User: The target is the halobacterial output domain-containing protein from Natronococcus.

Target sequence: MSVSPPSDRLTPIDDAAGRTVYYDADRDTYHVWWTDDGPQSASTALVLAVGAVLETDPAELEALSRRVDPDALDALFSHWARHGLESGRVSFQFARCSVTGYASGEFRIELPDSD

Starting antibody Fv: VH: EVKLEESGGGLVQPGGSMKLSCAASGFTFSVEQMDWVRQSPEKGLEWVAEINAPVFGGAIHYAESVKGRFTVSRDDSKSSVYLQMNSLRAEDTGIYYCSGRKLYYWGQGTLVTVSA VL: QVVLTQSPGIMSASPGEKVTITCSASSSVKSMYWFQQKPGTSPKLWIYSTSRLASGVPARFRGSGSGTSYSLTISRMEAEDAATYYCQQNSENPVTFGGGTKLEIK

Backbone model:
Amino acid sequence: MSVSPPSDRLTPIDDAAGRTVYYDADRDTYHVWWTDDGPQSASTALVLAVGAVLETDPAELEALSRRVDPDALDALFSHWARHGLESGRVSFQFARCSVTGYASGEFRIELPDSD
Amino acid sequence: EVKLEESGGGLVQPGGSMKLSCAASGFTFSVEQMDWVRQSPEKGLEWVAEINAPVFGGAIHYAESVKGRFTVSRDDSKSSVYLQMNSLRAEDTGIYYCSGRKLYYWGQGTLVTVSA
Amino acid sequence: QVVLTQSPGIMSASPGEKVTITCSASSSVKSMYWFQQKPGTSPKLWIYSTSRLASGVPARFRGSGSGTSYSLTISRMEAEDAATYYCQQNSENPVTFGGGTKLEIK
């Protein structure tokens, strides 16, 4: 079962690697989907998406390793994909964003409220 | 198109120093681990050093054979990685490859010859 | 460190023959990588994560294995497949390579 909103609510933006990040204006959230069909890891997909959302080069972002072990995150997403799991999630803060990763391979990214 | 271009190789005397450079394009350098690997007829392919992207912690590791003599560094603003080689020995002779995305991408190599 | 032993060291195959190259690890590893190198060129990633073909690799190539025993198989040898093949592990530090298998066309 898909955890993403219907596609007619999503506005595409691209990251530096050409992966599409989608914006849901109703929820003010950003979405990217990682799949285990290429050499790019889930943690790399997340970093690129957050960079696109914040319009910031990954070199200038907070280190993801300060928030979550990137190898452990990659292993978790690979495990979910190999076993076809449909439920499961992990949440953490990264680069001032709230990030939720889902067993589907989706990352949901929420910016903080501005002050 | 991914490109990795090594430079800085050449002839050097034992005990000498040399700095290799590698310029990268065609991929997002700032999210990728970069490696140096060397190749010689005597030892085959031998991993030399790695440097991870800062966003993943920036960890640096060296082969035991070069530890204390070689220093790897990166400049993400120039999409470049470097290998400073000091106290060179005859057994350091070989073709030095720059590699990215944990050995997924390879350059054409630069020859380093350490000979009296 | 993990020692990778490739077998055979050198082999020849006629066009259309099935080719199998093996890589044995001195201790268990999570996956195996394979590289193709032709004379005068750099290694190219050929198979990653044990069984996944890199971009542009012909479908006649297959990778398999687990634990300490891994293989690269070509279902039908073609002249362009003549090269040296290296296995590589990154499950344990330091990263290590096999000694290579030189595959020649008859």

Reply: All structures and binding effects here are computational predictions, not experimental measurements.

User: Numbering runs sequentially along each chain; H: and L: mark the antibody's heavy and light chains, and target residues are unprefixed. H:Thr28 touches Leu48, while H:Val55 touches Val47 and hydrogen-bonds with Leu64, backbone to backbone. Do H:p.Thr28Leu and H:p.Val55Tyr together improve or spoil binding?

Reply: They are predicted to spoil it badly. No reliable pose emerges, so crowding by the larger side chains is only a guess.

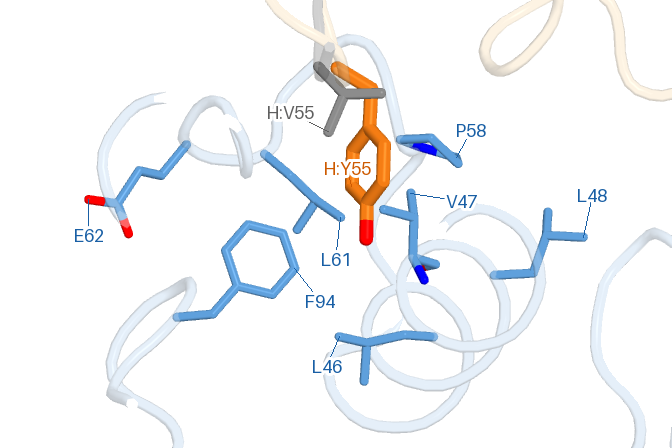
H:p.Val55Tyr is overlaid on the parent pose near Val47 and Leu61, with the old side chain gray, the new orange and target residues blue. Here and below, any dashes link polar atoms that lie close in one sampled model; the description keeps to bonds found in a majority of the models.

User: H:Ser30 hydrogen-bonds to Asp57 and touches Ala59; L:Arg52 hydrogen-bonds to Asp36's backbone. Are H:p.Ser30Asn and L:p.Arg52Lys expected to enhance or reduce affinity?

Reply: They are expected to reduce it. Those contacts survive, the lysine adds a salt bridge to Asp36, and H:Arg101 reaches Pro39. However, H:Asp76 leaves Ala59, perhaps displaced by the larger asparagine.

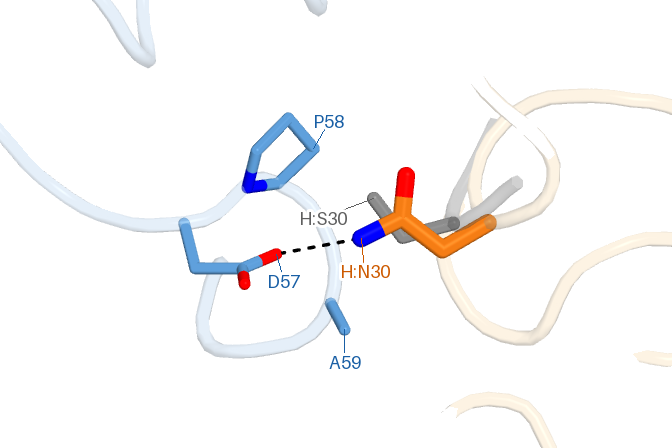
H:p.Ser30Asn is shown with Asp57 and Ala59.

User: Framework residue L:Tyr48 only grazes Asp37 and Gly38. Tell me plainly whether L:p.Tyr48Leu helps or harms binding.

Reply: It greatly harms predicted binding, leaving no dependable pose. Such faint contacts don't explain the loss.

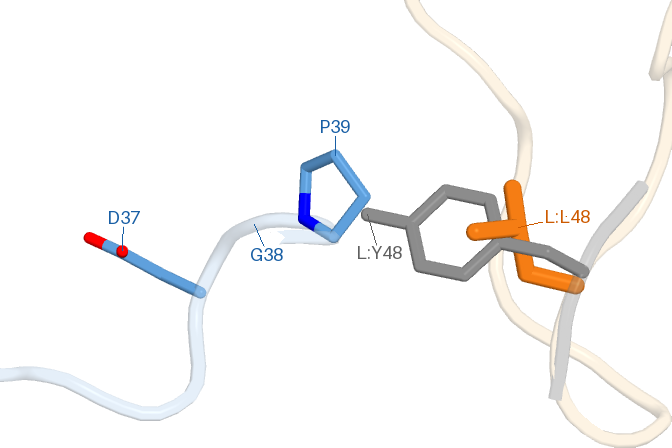
L:p.Tyr48Leu is overlaid on the parent pose near Asp37, Gly38 and Pro39.

User: H:Val55 rests on Val47, and H:Tyr104 on Pro39. Do H:p.Val55Ile and H:p.Tyr104Phe tend to improve or spoil binding?

Reply: They spoil it in the prediction. Phenylalanine keeps Pro39, isoleucine adds Leu61, Ala63 and a backbone hydrogen bond with Ser65, and L:Tyr48 bonds to Asp37's backbone. Yet H:Ser30 loses its Asp57 bond and H:Asp76 leaves Ala59, possibly outweighing those gains.

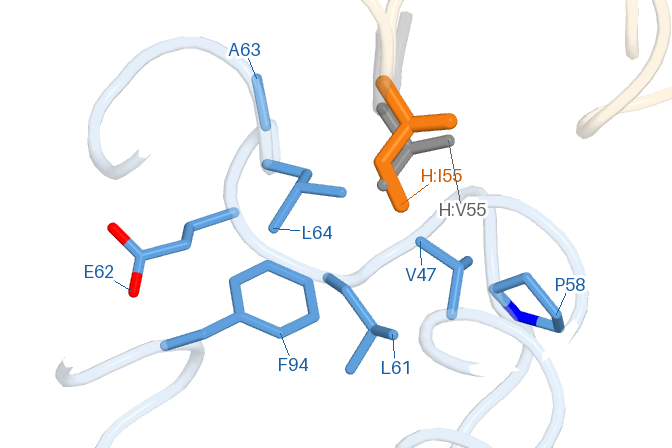
H:p.Val55Ile is shown with Val47, Leu61, Ala63 and Leu64.

User: H:Tyr104 and L:Tyr48 both face the loop from Asp37 to Pro39. Should H:p.Tyr104Thr with L:p.Tyr48Phe enhance or reduce affinity?

Reply: The pair is expected to reduce it. L:Phe48 settles against Gly38 and Pro39, but H:Thr104 hardly reaches the proline, probably being too short to replace a ring.

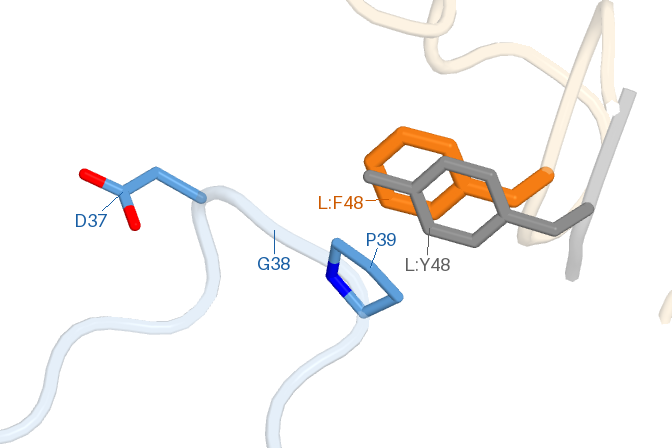
L:p.Tyr48Phe is shown with Gly38 and Pro39.

User: H:Phe56, in CDR-H2, nestles among Ser43, Thr44, Val47, Leu64 and Pro70. Does H:p.Phe56Leu help or harm?

Reply: It harms predicted binding. Leucine loses Thr44 and Val47, suggesting an underfilled pocket, and the H:Ser30–Asp57 and H:Asp76–Ala59 contacts disappear. Gains elsewhere, including an H:Lys102–Asp74 salt bridge, don't compensate.

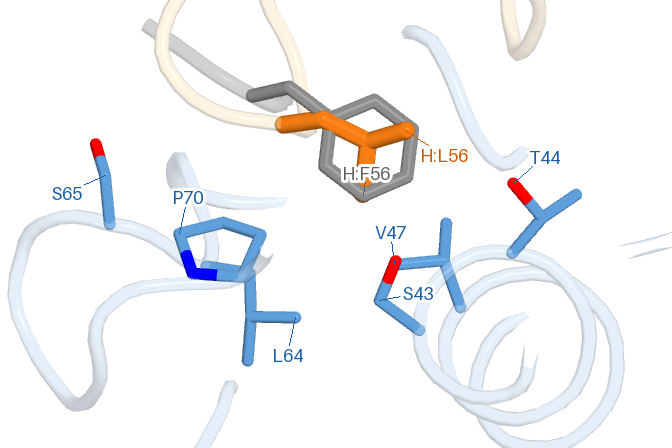
H:p.Phe56Leu is shown with Ser43, Thr44, Val47, Leu64 and Pro70.

User: Does H:p.Tyr104Phe alone, at the CDR-H3 contact with Pro39, improve or spoil binding?

Reply: It improves predicted binding, and this variant becomes the parent sequence. The ring still lies on Pro39, whose nonpolar surface may suit a partner without a hydroxyl. This implicates H:p.Val55Ile in the earlier pair's loss.

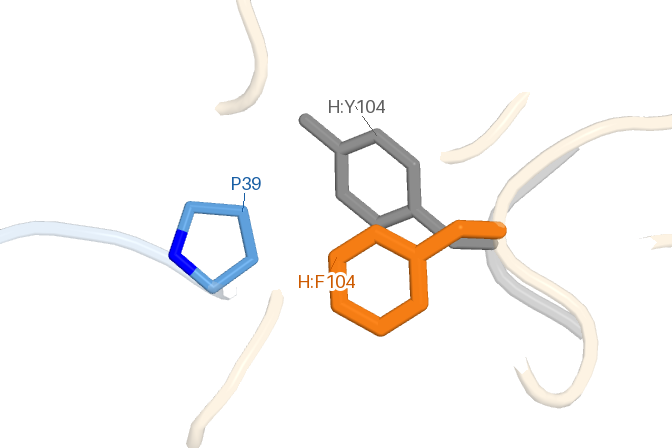
H:p.Tyr104Phe is shown with Pro39.

User: H:Thr28 meets Leu48, H:Glu32 grazes Thr44, H:Phe104 covers Pro39 and L:Arg52 bonds to Asp36. Should H:p.Thr28Leu, H:p.Glu32Asp, H:p.Phe104Glu and L:p.Arg52Lys enhance or reduce affinity?

Reply: They are expected to reduce it sharply. H:Leu28 only brushes the target, H:Asp32 has no stable contact, and the H:Ser30–Asp57 and H:Asp76–Ala59 contacts go, although L:Lys52 forms a salt bridge with Asp36. H:Glu104 puts a charge against Pro39, a plausible but unisolated cost.

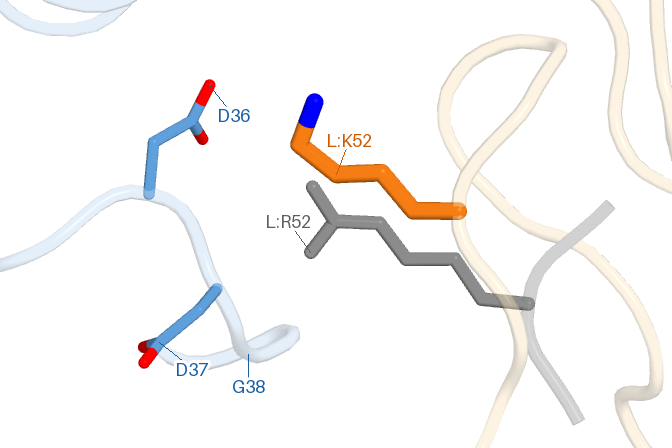
L:p.Arg52Lys is shown with Asp36, Asp37 and Gly38.

User: H:Pro54 skims Ala63, and H:Phe104 covers Pro39. Do H:p.Pro54Leu and H:p.Phe104Leu help or harm?

Reply: They severely harm modelled binding. H:Leu54 still skims Ala63, but H:Leu104 and L:Tyr48 both lose Pro39. Losing the aromatic face or H:Pro54's rigidity could be responsible.

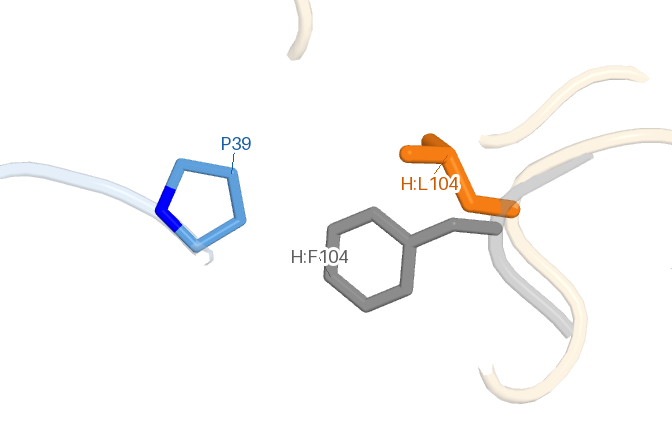
H:p.Phe104Leu is shown with Pro39.

User: H:Val31 sits against Thr44, Leu48 and Pro58. Does H:p.Val31Tyr improve or spoil binding alongside H:p.Ser30Thr, H:p.Phe104Tyr and L:p.Arg52Lys, at the Asp57, Pro39 and Asp36 contacts?

Reply: The set is predicted to spoil it badly, with no trustworthy pose. H:Tyr31 may be too bulky, though the effects can't be separated.

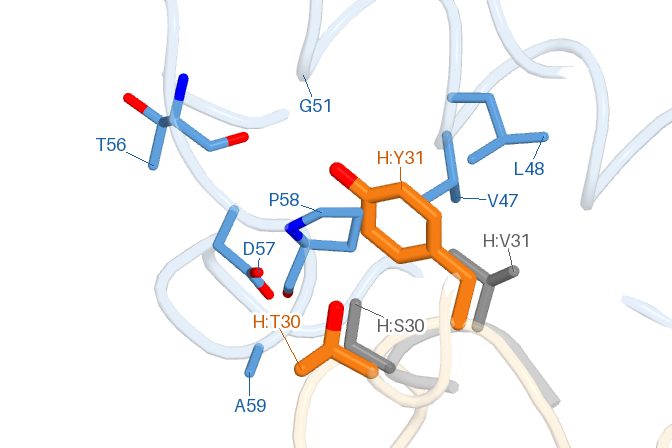
H:p.Val31Tyr and H:p.Ser30Thr are overlaid on the parent pose near Leu48, Asp57 and Pro58.

User: H:Thr28 and H:Val31, in CDR-H1, share Leu48. Are H:p.Thr28Val and H:p.Val31Ala expected to enhance or reduce affinity?

Reply: They are expected to enhance it, and both enter the parent sequence. H:Val28 touches Ala16, Leu48 and Pro58, while H:Ala31 keeps only Pro58. Exchanging threonine's hydroxyl for a methyl may suit this nonpolar patch.

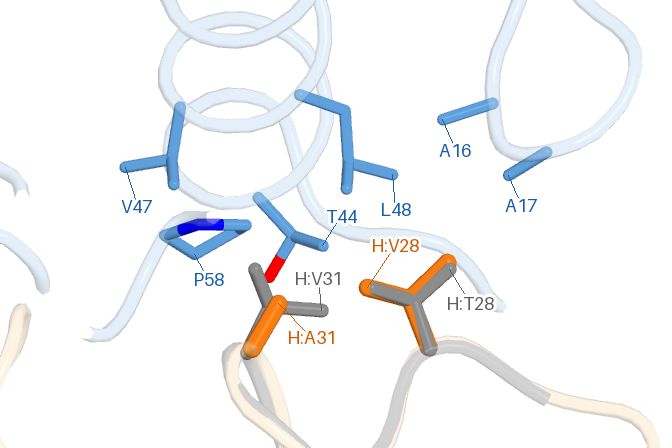
H:p.Val31Ala and H:p.Thr28Val are shown with Ala16, Leu48 and Pro58.

User: H:Ala31 touches Pro58, and H:Arg101 touches Pro39 and Gln40; L:Glu92 and L:Asn93 make no lasting contact. Do H:p.Ala31Val, H:p.Arg101Lys, L:p.Glu92Lys and L:p.Asn93Leu help or harm?

Reply: They help predicted binding, and all join the parent sequence. H:Val31 regains Thr44 and Leu48, H:Val28 loses Ala16, H:Lys101 keeps only Pro39, and the light-chain pair remains unengaged. Restored valine packing may contribute, but no substitution is isolated.

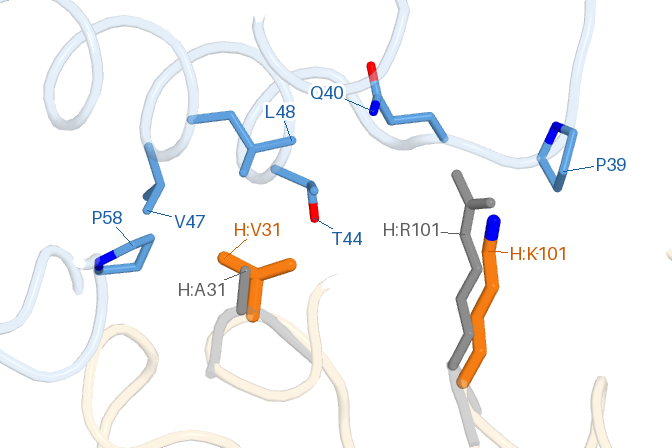
H:p.Ala31Val and H:p.Arg101Lys are shown with Pro39, Thr44, Leu48 and Pro58.

User: L:Tyr48 now leans on Pro39. Does L:p.Tyr48Leu improve or spoil binding in this background?

Reply: It is predicted to spoil it badly again. The antibody adopts a different pose, with leucine against Asp14, suggesting that the ring helps set the orientation.

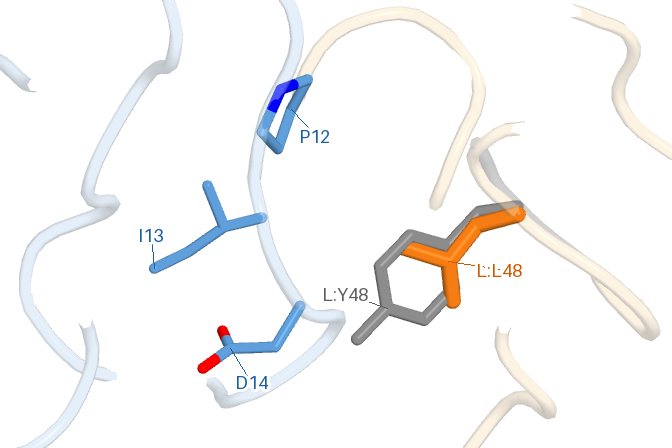
L:p.Tyr48Leu is shown near Pro12, Ile13 and Asp14, with the parent overlaid on the new pose.

User: H:Gly57's backbone hydrogen-bonds to Ser65. Should H:p.Gly57Arg enhance or reduce affinity alongside H:p.Ser30Asn, H:p.Val31Leu and H:p.Phe104His, at the Asp57, Leu48 and Pro39 contacts?

Reply: A large reduction is expected. Without a credible pose the cause is unclear, though larger side chains may crowd the site.

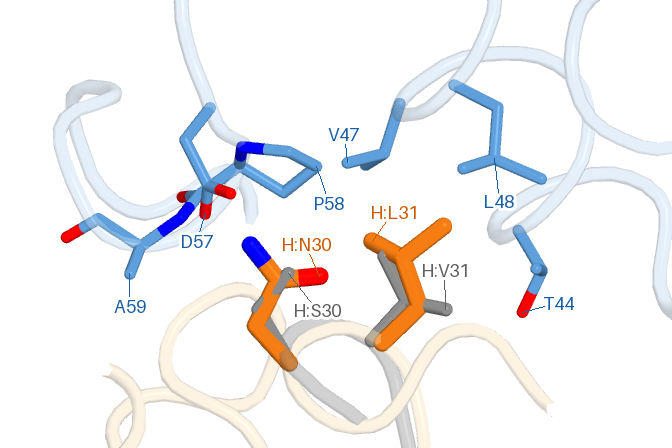
H:p.Val31Leu and H:p.Ser30Asn are overlaid on the parent pose near Thr44, Leu48 and Asp57.

User: H:Phe56 fills the pocket by Val47, Leu64 and Pro70. Tell me plainly whether H:p.Phe56Tyr helps or harms.

Reply: It greatly harms predicted binding, and the antibody's placement becomes uncertain. The pocket probably accommodates an added hydroxyl poorly.

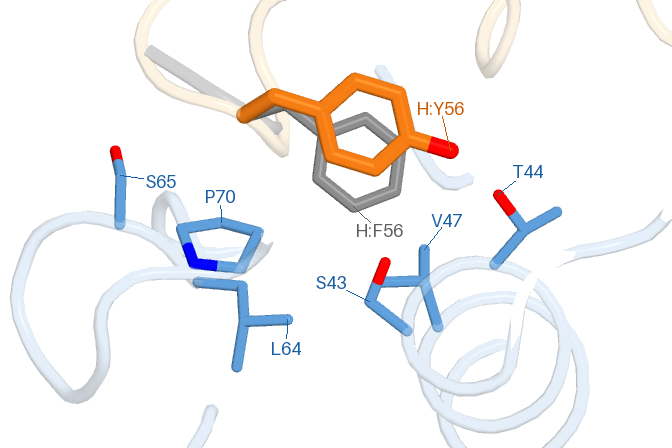
H:p.Phe56Tyr is overlaid on the parent pose near Val47, Leu64 and Pro70.

User: H:Val55 and H:Gly57 hold Leu64 and Ser65, H:Lys102 brushes Asp71, and L:Arg52 now forms a salt bridge with Asp36. Do H:p.Val55Leu, H:p.Gly57Phe, H:p.Lys102Arg and L:p.Arg52Glu improve or spoil binding?

Reply: They spoil computed binding severely, giving no reliable pose. Crowding in CDR-H2 and repulsion between glutamate and Asp36 are both plausible.

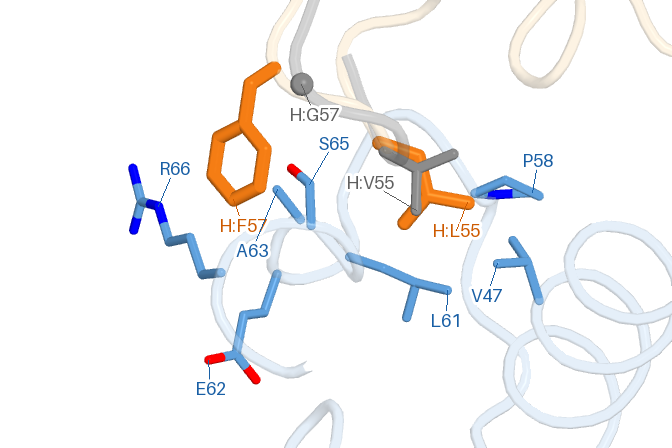
H:p.Val55Leu and H:p.Gly57Phe are overlaid on the parent pose near Val47, Ala63 and Ser65.

User: With H:Phe56 in its pocket and H:Phe104 on Pro39, should H:p.Phe56Leu and H:p.Phe104Trp enhance or reduce affinity?

Reply: They are expected to reduce it greatly. Tryptophan covers Gly38 and Pro39, and H:Lys102 pairs with Asp71 and Asp74, but leucine retains only Ser43 and Leu64, while H:Ser30 and H:Gly57 lose their hydrogen bonds. An underfilled pocket may again contribute.

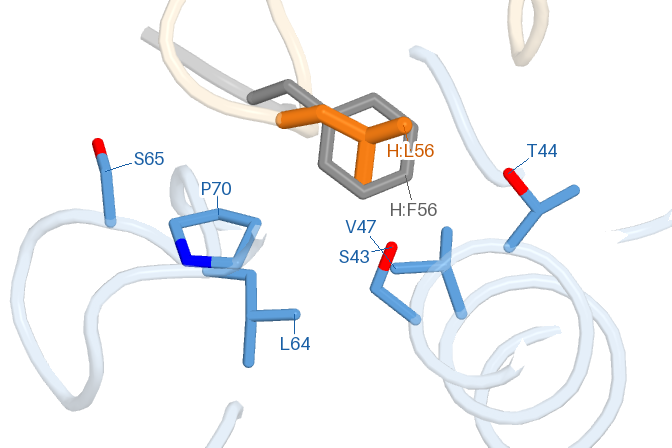
H:p.Phe56Leu is shown with Ser43, Val47, Leu64 and Pro70.

User: At those same contacts, do H:p.Phe56Tyr and H:p.Phe104Tyr help or harm?

Reply: They strongly harm predicted binding. The pose shifts: H:Tyr56 hydrogen-bonds to Thr44 and keeps Pro70 but leaves Val47 and Leu64. H:Tyr104 retains Pro39, while L:Tyr48 loses it. Satisfying H:Tyr56's hydroxyl may come at the expense of nonpolar packing.

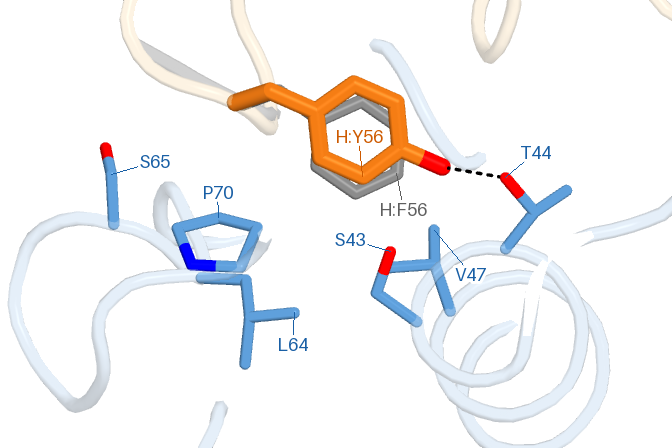
H:p.Phe56Tyr is shown with Thr44, Val47, Leu64 and Pro70.

User: Which design is best overall?

Reply: The one carrying H:p.Thr28Val, H:p.Arg101Lys, H:p.Tyr104Phe, L:p.Glu92Lys and L:p.Asn93Leu. Its predicted binding is far better than the start's, and its interface is modelled with confidence.

Its sequence: VH: EVKLEESGGGLVQPGGSMKLSCAASGFVFSVEQMDWVRQSPEKGLEWVAEINAPVFGGAIHYAESVKGRFTVSRDDSKSSVYLQMNSLRAEDTGIYYCSGKKLFYWGQGTLVTVSA VL: QVVLTQSPGIMSASPGEKVTITCSASSSVKSMYWFQQKPGTSPKLWIYSTSRLASGVPARFRGSGSGTSYSLTISRMEAEDAATYYCQQNSKLPVTFGGGTKLEIK

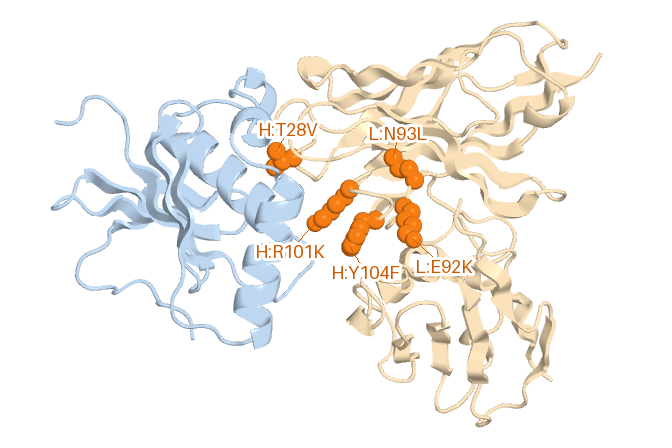
The whole final complex shows the target in pale blue and the binder in pale orange, with side chains that differ from the start as orange spheres.

User: What does this target want from a binder?

Reply: The predictions favor closely fitted nonpolar side chains. H:Phe56 fills the pocket by Val47, Leu64 and Pro70, while H:Val28, H:Val31 and H:Val55 cover the patch around Val47, Leu48 and Pro58. Pro39 favors the rings of H:Phe104 and L:Tyr48, with H:Lys101 alongside.

Polar contacts frame this packing: small H:Ser30 at Asp57, the backbones of H:Val55 and H:Gly57 at Leu64 and Ser65, and positive L:Arg52 at Asp36.

The clearest things to avoid are leucine or tyrosine in place of H:Phe56, and leucine in place of L:Tyr48. Enlarging H:Ser30, H:Val31, H:Val55 or H:Gly57, or removing the ring of H:Phe104, also appears unfavorable, though that evidence comes only from combined substitutions.